# Fitting a nanobody to a basic surface on integration host factor

A surface crowded with arginine and lysine poses an awkward chemical problem. Acidic side chains can pair with it, but water competes for every charge, so a binder usually also needs nonpolar contact and well-placed hydrogen bonds. Here the surface belonged to integration host factor from Collinsella, and the binder was a nanobody. All structures were computer models, and all effects on binding were predicted from them rather than measured.

Target sequence: MSDSANKLPALTDEQRRANLEKATAVRKERKALLDLVRQGSVTFEQASADPKYWRIPVVRLLIAVPGVGKTKATQLMAQAGIAPNRRVKGLGRRQRDYIIAHLPGFKD

Starting nanobody: QVQLQESGGGLVQAGGSLRLSCAASGTILSDYVVGWYRQAPGKERELVASIKPDGFTGYADSVKGRFTISRDNAKNTVYLQMNSLKPEDTAVYYCAVDDPADDNDDDDYLYWGQGTQVTVSS

This is the structural model for those sequences.
Amino acid sequence: MSDSANKLPALTDEQRRANLEKATAVRKERKALLDLVRQGSVTFEQASADPKYWRIPVVRLLIAVPGVGKTKATQLMAQAGIAPNRRVKGLGRRQRDYIIAHLPGFKD
Amino acid sequence: QVQLQESGGGLVQAGGSLRLSCAASGTILSDYVVGWYRQAPGKERELVASIKPDGFTGYADSVKGRFTISRDNAKNTVYLQMNSLKPEDTAVYYCAVDDPADDNDDDDYLYWGQGTQVTVSS
């Protein structure tokens, strides 16, 4: 198991302060991105392939999809073998394809 | 101590090609999501391309078909091959490293390189 040798080191106080300013902007951007999914303007398929969405938890992206609530989202993730806290950046190709095929409105 | 060093930038004519490199020390890039970002004068920094540990890649629409992100694990380096360059690609290009296992809900902690300038003249 790769432990401390492969992990990113702890951030300095200066780095943390700079990162907190970035984090606020990122949170606002994530809300806007999820709103596009809620509105139906962006599908799960489109969002999951777009790196702007990759740091968003899979469960939160799924819940944003029209017709998908928390129960359906957690069920889909369990069926696809996706850890509950997984972010889109950690979603494999097979897992992504499984979700796309089982979402409401899938026609092909 | 983790260090990221971008290189390969420069001045190139429109239609030309460049290959950027992001070499890392103090960490193993294949365990992380590595992204290329760019920032033109007066504009916000934007994501250009990213590669996941399993090799899945993603691109901004503006560069799809022209740019390719790749990774050489033996050299611990991530590349951005930029073809068919346009003046609007002119920017400082940065690499950034993100932990795919990070489950922090609201905070993003990225390690940034220093940047390399790409200038595309018409």

Numbering runs sequentially along each chain, with no antibody scheme.

In the starting model, binder residues V33, S50, K52 and F56 gathered around target W54. In the binder's acidic CDR3 loop, D98 formed salt bridges with target R55 and K89, and D105 with target R87. This nanobody was the first lead, and each design was built on and compared with the current lead.

## Design 1: D98E/N104Q

In CDR3, D98 had paired with target R55 and K89, while the backbone of N104 hydrogen-bonded to target R87. Lengthening both side chains left the ranking about the same, and the lead stood. E98 touched both partners but kept only the K89 salt bridge, and Q104 merely grazed R87. A new bridge from binder D108 to R87 may have compensated.

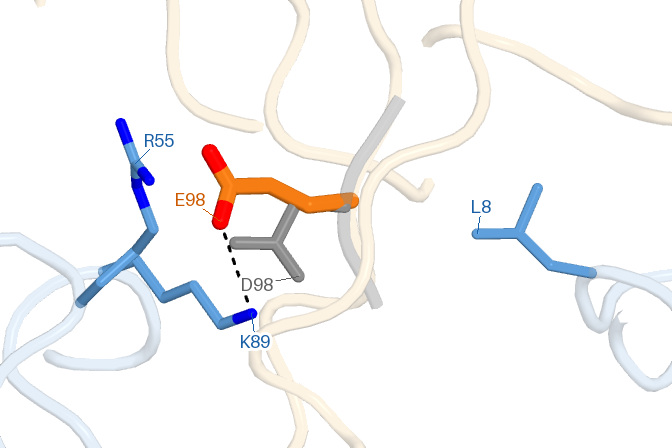
D98E beside target R55 and K89, with the old side chain gray, the new one orange and target residues blue. Dashes in these pictures mark polar contacts in a single prediction; the text goes by what most predictions agree on, which may be fewer bonds.

## Design 2: K52N/F56G

In CDR2, K52 had rested against target W54 and K89 and hydrogen-bonded to the backbone of V88 and L91. Binder F56 lay against target W54 and R96. The design ranked worse, and no reliable pose emerged. Asparagine was probably too short to reach that backbone, and glycine offered nothing to replace the ring.

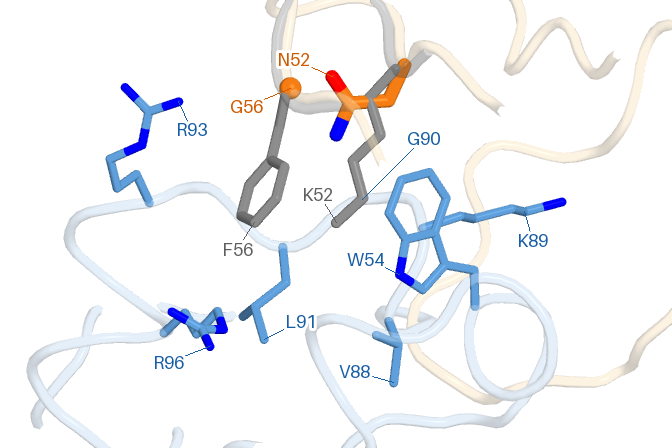
K52N/F56G overlaid on the lead's pose, near target W54, V88, L91 and R96.

## Design 3: F56I/D98Q

These substitutions replaced the ring beside target W54 and R96 and the acid between target R55 and K89. The calculation disfavored the pair and left the binder's placement uncertain. Losing either the flat aromatic face or the charge could have been responsible.

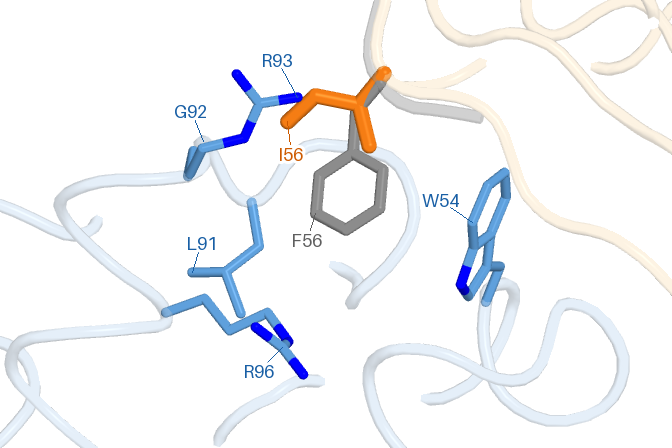
F56I overlaid on the lead's pose, near target W54, R93 and R96.

## Design 4: A101Y/D108P

Within CDR3, A101 had no consistent partner, and D108 only brushed target R55. The modelled interaction got much stronger, making this the current lead. Y101 settled against target R86 and G90, P108 against target R55, and binder D103 gained contact with target N85. Added packing plausibly helped, though this design could not separate the two substitutions.

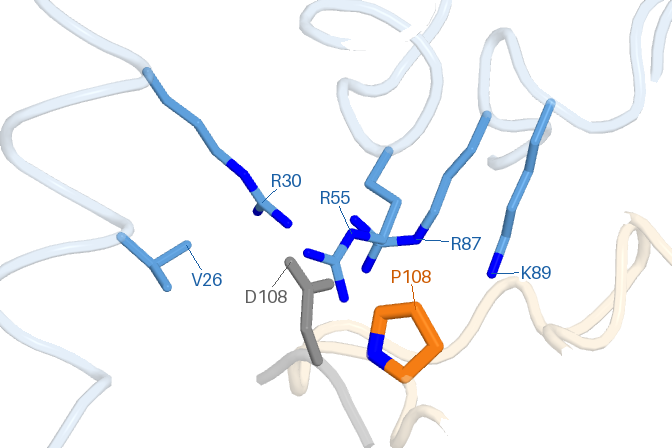
D108P with target R30, R55, R87 and K89.

## Design 5: S30G/G55A/Y109N/L110Q

Binder S30 had no stable contact, and G55 skimmed target R93. In CDR3, Y109 leaned on target L11 and L110 on target R55. This set was expected to reduce affinity and was dropped. G30 and A55 held no steady contacts, while N109 and Q110 made only glancing ones. Trading large hydrophobic groups for amides probably cost packing.

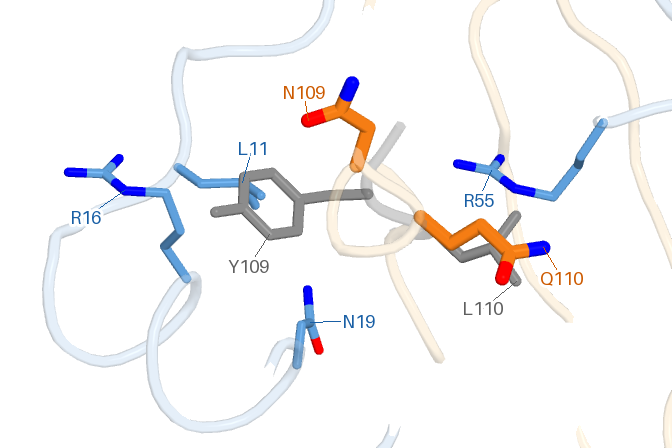
Y109N/L110Q with target L11, R16, N19 and R55.

## Design 6: D31I/T57A/D102N/N104D

D31 in CDR1 had lacked a steady partner. Binder T57 lightly touched target A49 and W54, D102 grazed target R87 and K89, and the N104 backbone bonded to R87. The combination ranked better and became the current lead.

I31 now met target N6, A57 and N102 stayed peripheral, and D104 lost the backbone bond. Elsewhere, binder D105 and Y109 gained backbone hydrogen bonds to target R27 and R55, respectively, while binder D103 lost a salt bridge to target R86. The benefit may have come from the new CDR1 contact, a resettled CDR3, or both.

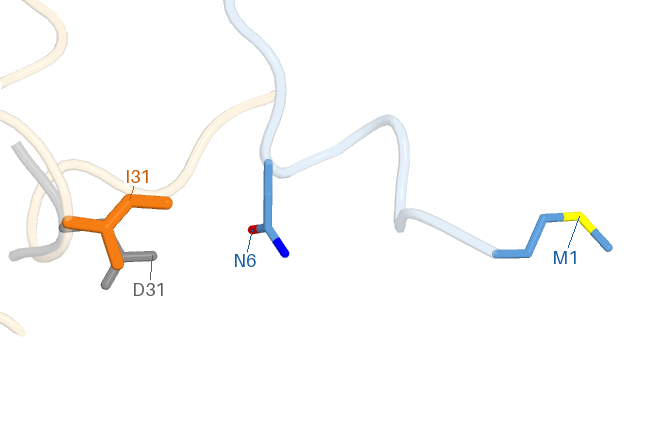
D31I with target M1 and N6.

## Design 7: D105E/D106I/L110F/Y111V

In CDR3, D105 had bridged target R30 and R87 and contacted R27, while D106 skimmed target L20 and R27. The L110 backbone bonded to target N19, and Y111 lay against target P9. The calculation showed no real preference, so the lead stayed.

In a shifted pose, E105 kept only the R30 bridge and V111 lost contact. New packing, of I106 with target A23 and F110 with target R55, may have offset those losses.

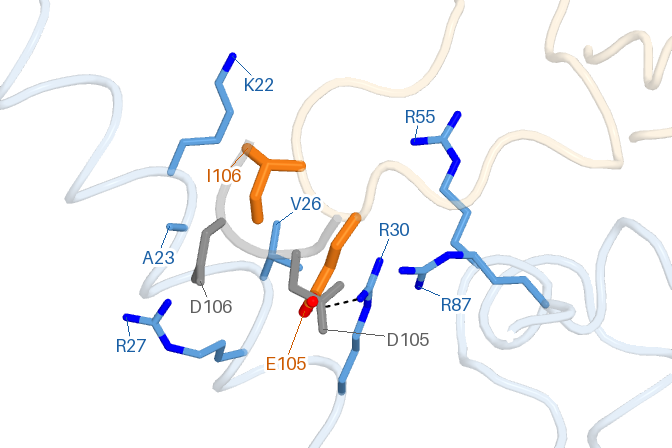
D105E/D106I with target A23, R27, R30 and R87.

## Design 8: G26F/D54T/Y101L/Y109F

Binder G26 had brushed target A5 and K7, D54 bonded to the target R93 backbone, and Y101 covered target R86 and G90. Binder Y109 nestled among target L8, P9 and L11, hydrogen-bonding to P9 and R55. This design ranked far worse.

F26 reached target P9, but T54 disengaged and L101 retained only R86. F109 sat against target L11, R16 and N19 without the earlier hydrogen bonds. Lost polar contacts at binder positions 54 and 109 were a plausible cause.

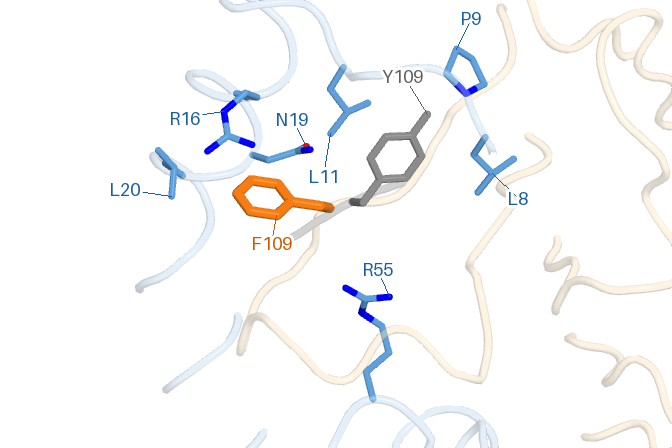
Y109F with target L8, P9, L11, R16 and N19.

## Design 9: K52Y/G58R/D106N/Y109W

Binder K52 had linked target W54 with the loop around K89, and Y109 had contacted the stretch around target P9. G58 only skirted target A49, P51 and W54, as D106 did target L20 and R27. The substitutions were strongly disfavored, and the model gave no dependable arrangement. Bulkier residues may have crowded W54, and tyrosine could hardly reproduce lysine's hydrogen bonding.

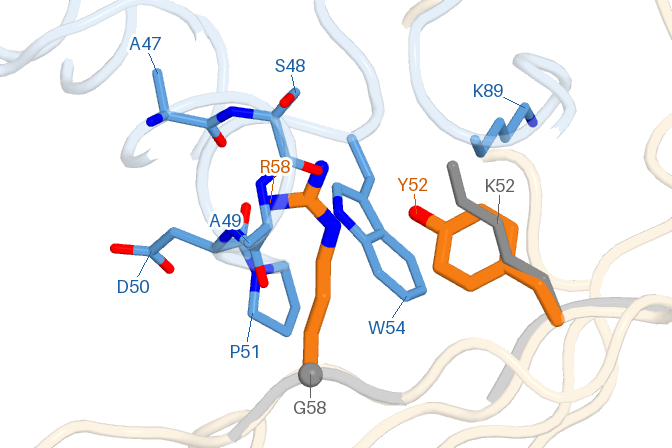
K52Y/G58R overlaid on the lead's pose, near target A49, P51, W54 and K89.

## Design 10: S50D/G58L

In CDR2, S50 had sat against target P51 and W54, with G58 at the edge of the same patch. The modelled interaction got much weaker, and the pose was unresolved. Burying a carboxylate against nonpolar rings would be costly, and leucine may not have fitted where glycine did.

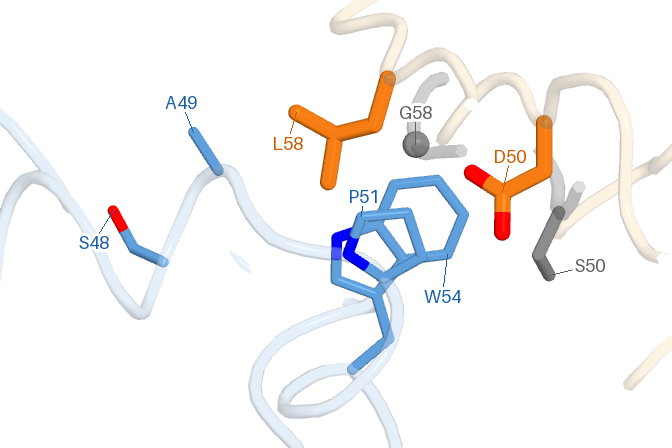
S50D/G58L with target A49, P51 and W54.

## Design 11: P100S/D103Q/D106N/D107G

Along CDR3, P100 had grazed target K89 and G90, and D106 target L20 and R27. D103 lay against target R87, and D107 formed a salt bridge with target R16. These changes were expected to reduce affinity sharply, and no contacts could be assigned with confidence. Removing three acids probably eroded attraction to the basic surface, while losing proline may have loosened the loop.

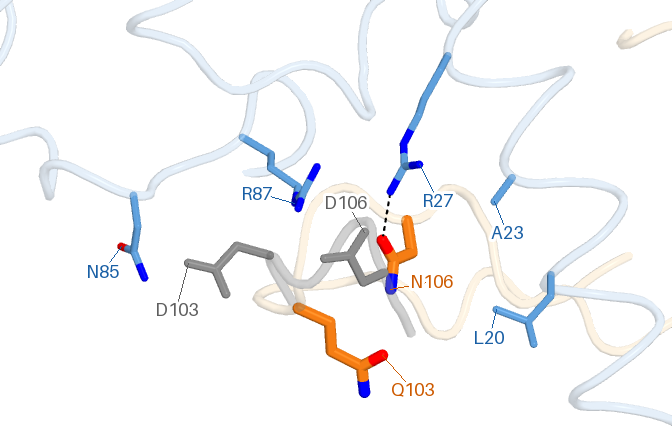
D103Q/D106N with target L20, R27, N85 and R87.

## Design 12: Y101A/P108D

This pair reversed design 4, removing Y101 from target R86 and G90, and P108 from target N19, L20 and A23. The ranking was essentially unchanged, and the current lead was kept.

Neither A101 nor D108 held a steady contact, and binder D107 lost its bridge to target R16. The contacts did not explain this tolerance. Perhaps the earlier benefit depended on surroundings that design 6 had altered.

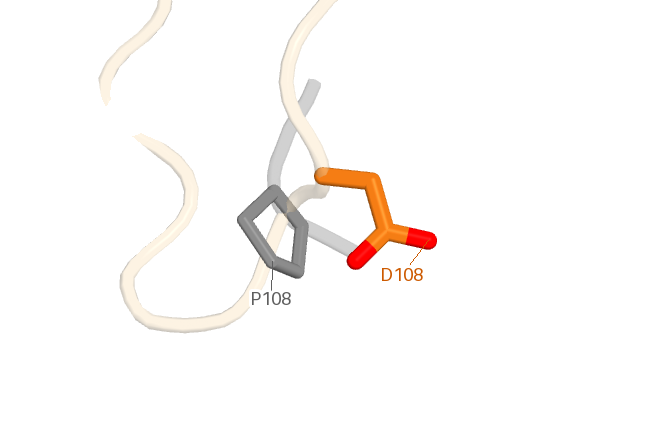
P108D with the old binder overlaid on the new pose and no target residue close enough to draw.

## Design 13: D54N/A57P/V97T/Y101L

Binder D54 had bonded to the target R93 backbone, and A57 brushed target A49 and W54. V97 touched target L8, and Y101 target R86 and G90. The result ranked far worse, without a trustworthy pose. Proline might have distorted CDR2, though this design also shared Y101L and the loss of D54 with design 8.

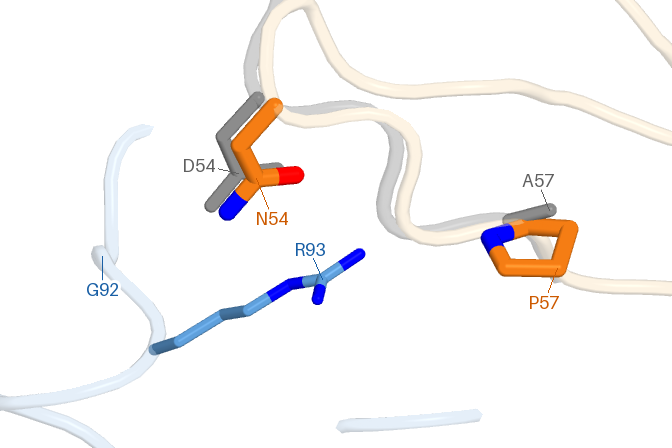
D54N/A57P with target G92 and R93.

## Design 14: I31Q/S50D/Y59L/Y101M

Binder I31 had met target N6, S50 adjoined target P51 and W54, Y59 skimmed P51, and Y101 rested on target R86 and G90. The calculation heavily disfavored the set and could not place it reliably. S50D, shared with design 10, was a reasonable suspect but was never tested alone.

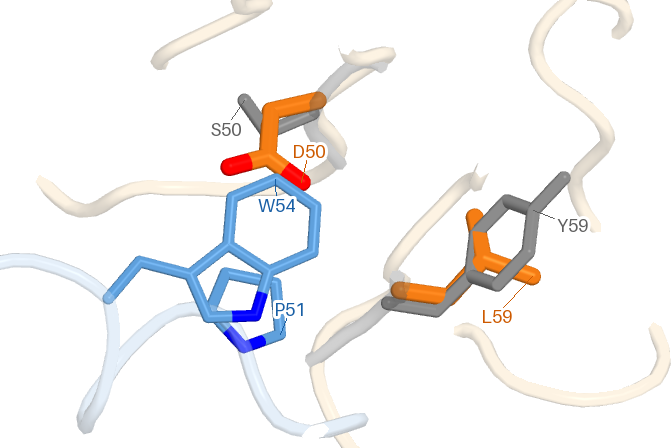
S50D/Y59L overlaid on the lead's pose, near target P51 and W54.

## Design 15: P100S/D105E

Binder P100 had made slight contact with target K89 and G90, whereas D105 engaged target R27, R30 and R87. Predicted binding weakened greatly, and the geometry was uncertain. D105E had been tolerated amid other changes in design 7, and P100S also appeared in design 11, which suggested that proline helped shape CDR3.

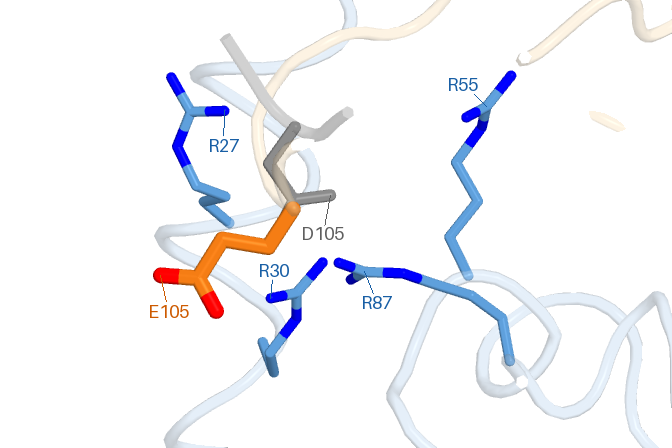
D105E overlaid on the lead's pose, near target R27, R30 and R87.

## Design 16: I28T/K52N/F56G/Y109F

Binder I28 had touched target N6, K52 and F56 flanked target W54, and Y109 lay along target L8, P9 and L11. A large drop in affinity was predicted, with no convincing pose. As in design 2, stripping the side chains around W54 was a likely contributor.

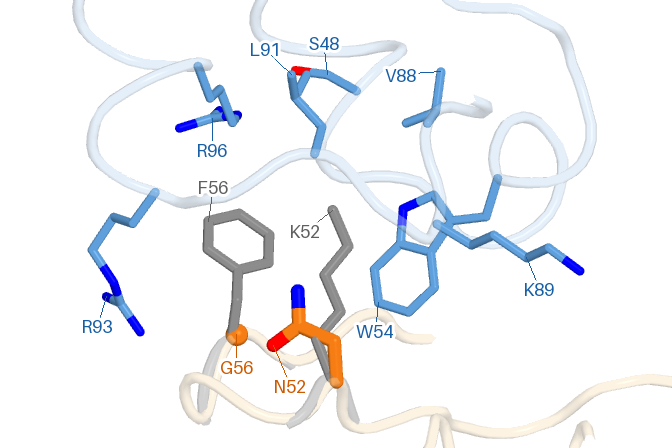
K52N/F56G overlaid on the lead's pose, near target W54, K89, R93 and R96.

## Design 17: Y59I/P108D

Binder Y59 had only grazed target P51, while P108 sat against target N19, L20 and A23. The calculation favored this pair, and it took the lead.

I59 and D108 made only light contact, with target P51 and R55 respectively, but the pose shifted. Contacts with target N6 and P9 were lost, while binder D103 and D107 gained salt bridges to target R86 and R30, and the D104 backbone bonded to target R87. Better charge pairing across CDR3 may have outweighed the losses.

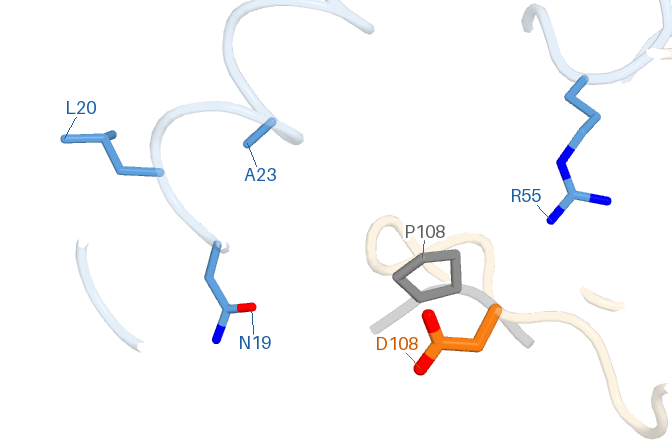
P108D with target N19, L20, A23 and R55.

## What this target wants from a binder

Design 17 was the best overall and ranked far better than the start, with a confidently predicted interface. It carried D31I/T57A/Y59I/A101Y/D102N/N104D, and position 108 had returned to aspartate.

Final nanobody: QVQLQESGGGLVQAGGSLRLSCAASGTILSIYVVGWYRQAPGKERELVASIKPDGFAGIADSVKGRFTISRDNAKNTVYLQMNSLKPEDTAVYYCAVDDPYNDDDDDDYLYWGQGTQVTVSS

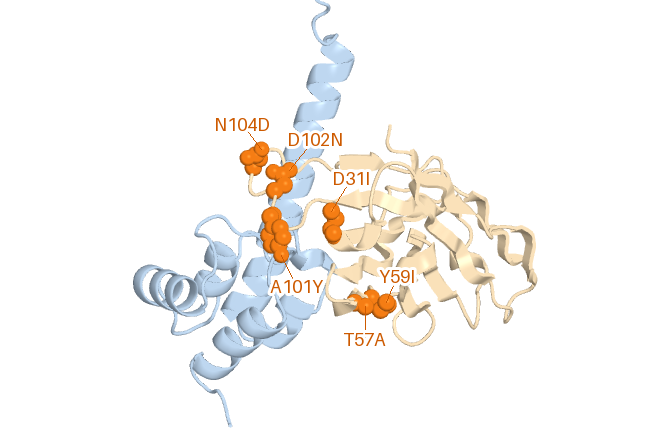
The final complex, with the target pale blue, the binder pale orange and side chains that differ from the start as orange spheres.

The predictions favored a snug enclosure for target W54. On the binder, that meant valine at 33, a small neutral residue at 50, an aromatic ring at 56, and lysine at 52 reaching the backbone of target V88 and L91.

They also favored acids facing the basic surface. Binder D98 paired with target R55 and K89, D103 with R86, D105 with R87, D107 with R30 and R55, and D54 with R93. Binder tyrosines 101 and 109 added packing against target arginines, although the value of Y101 appeared to depend on context.

The calculations argued against shrinking binder K52 or F56, putting charge at 50 or bulk at 58, replacing P100 or Y109, and removing several CDR3 acids at once. Because substitutions always came in groups, each of these preferences remains an inference.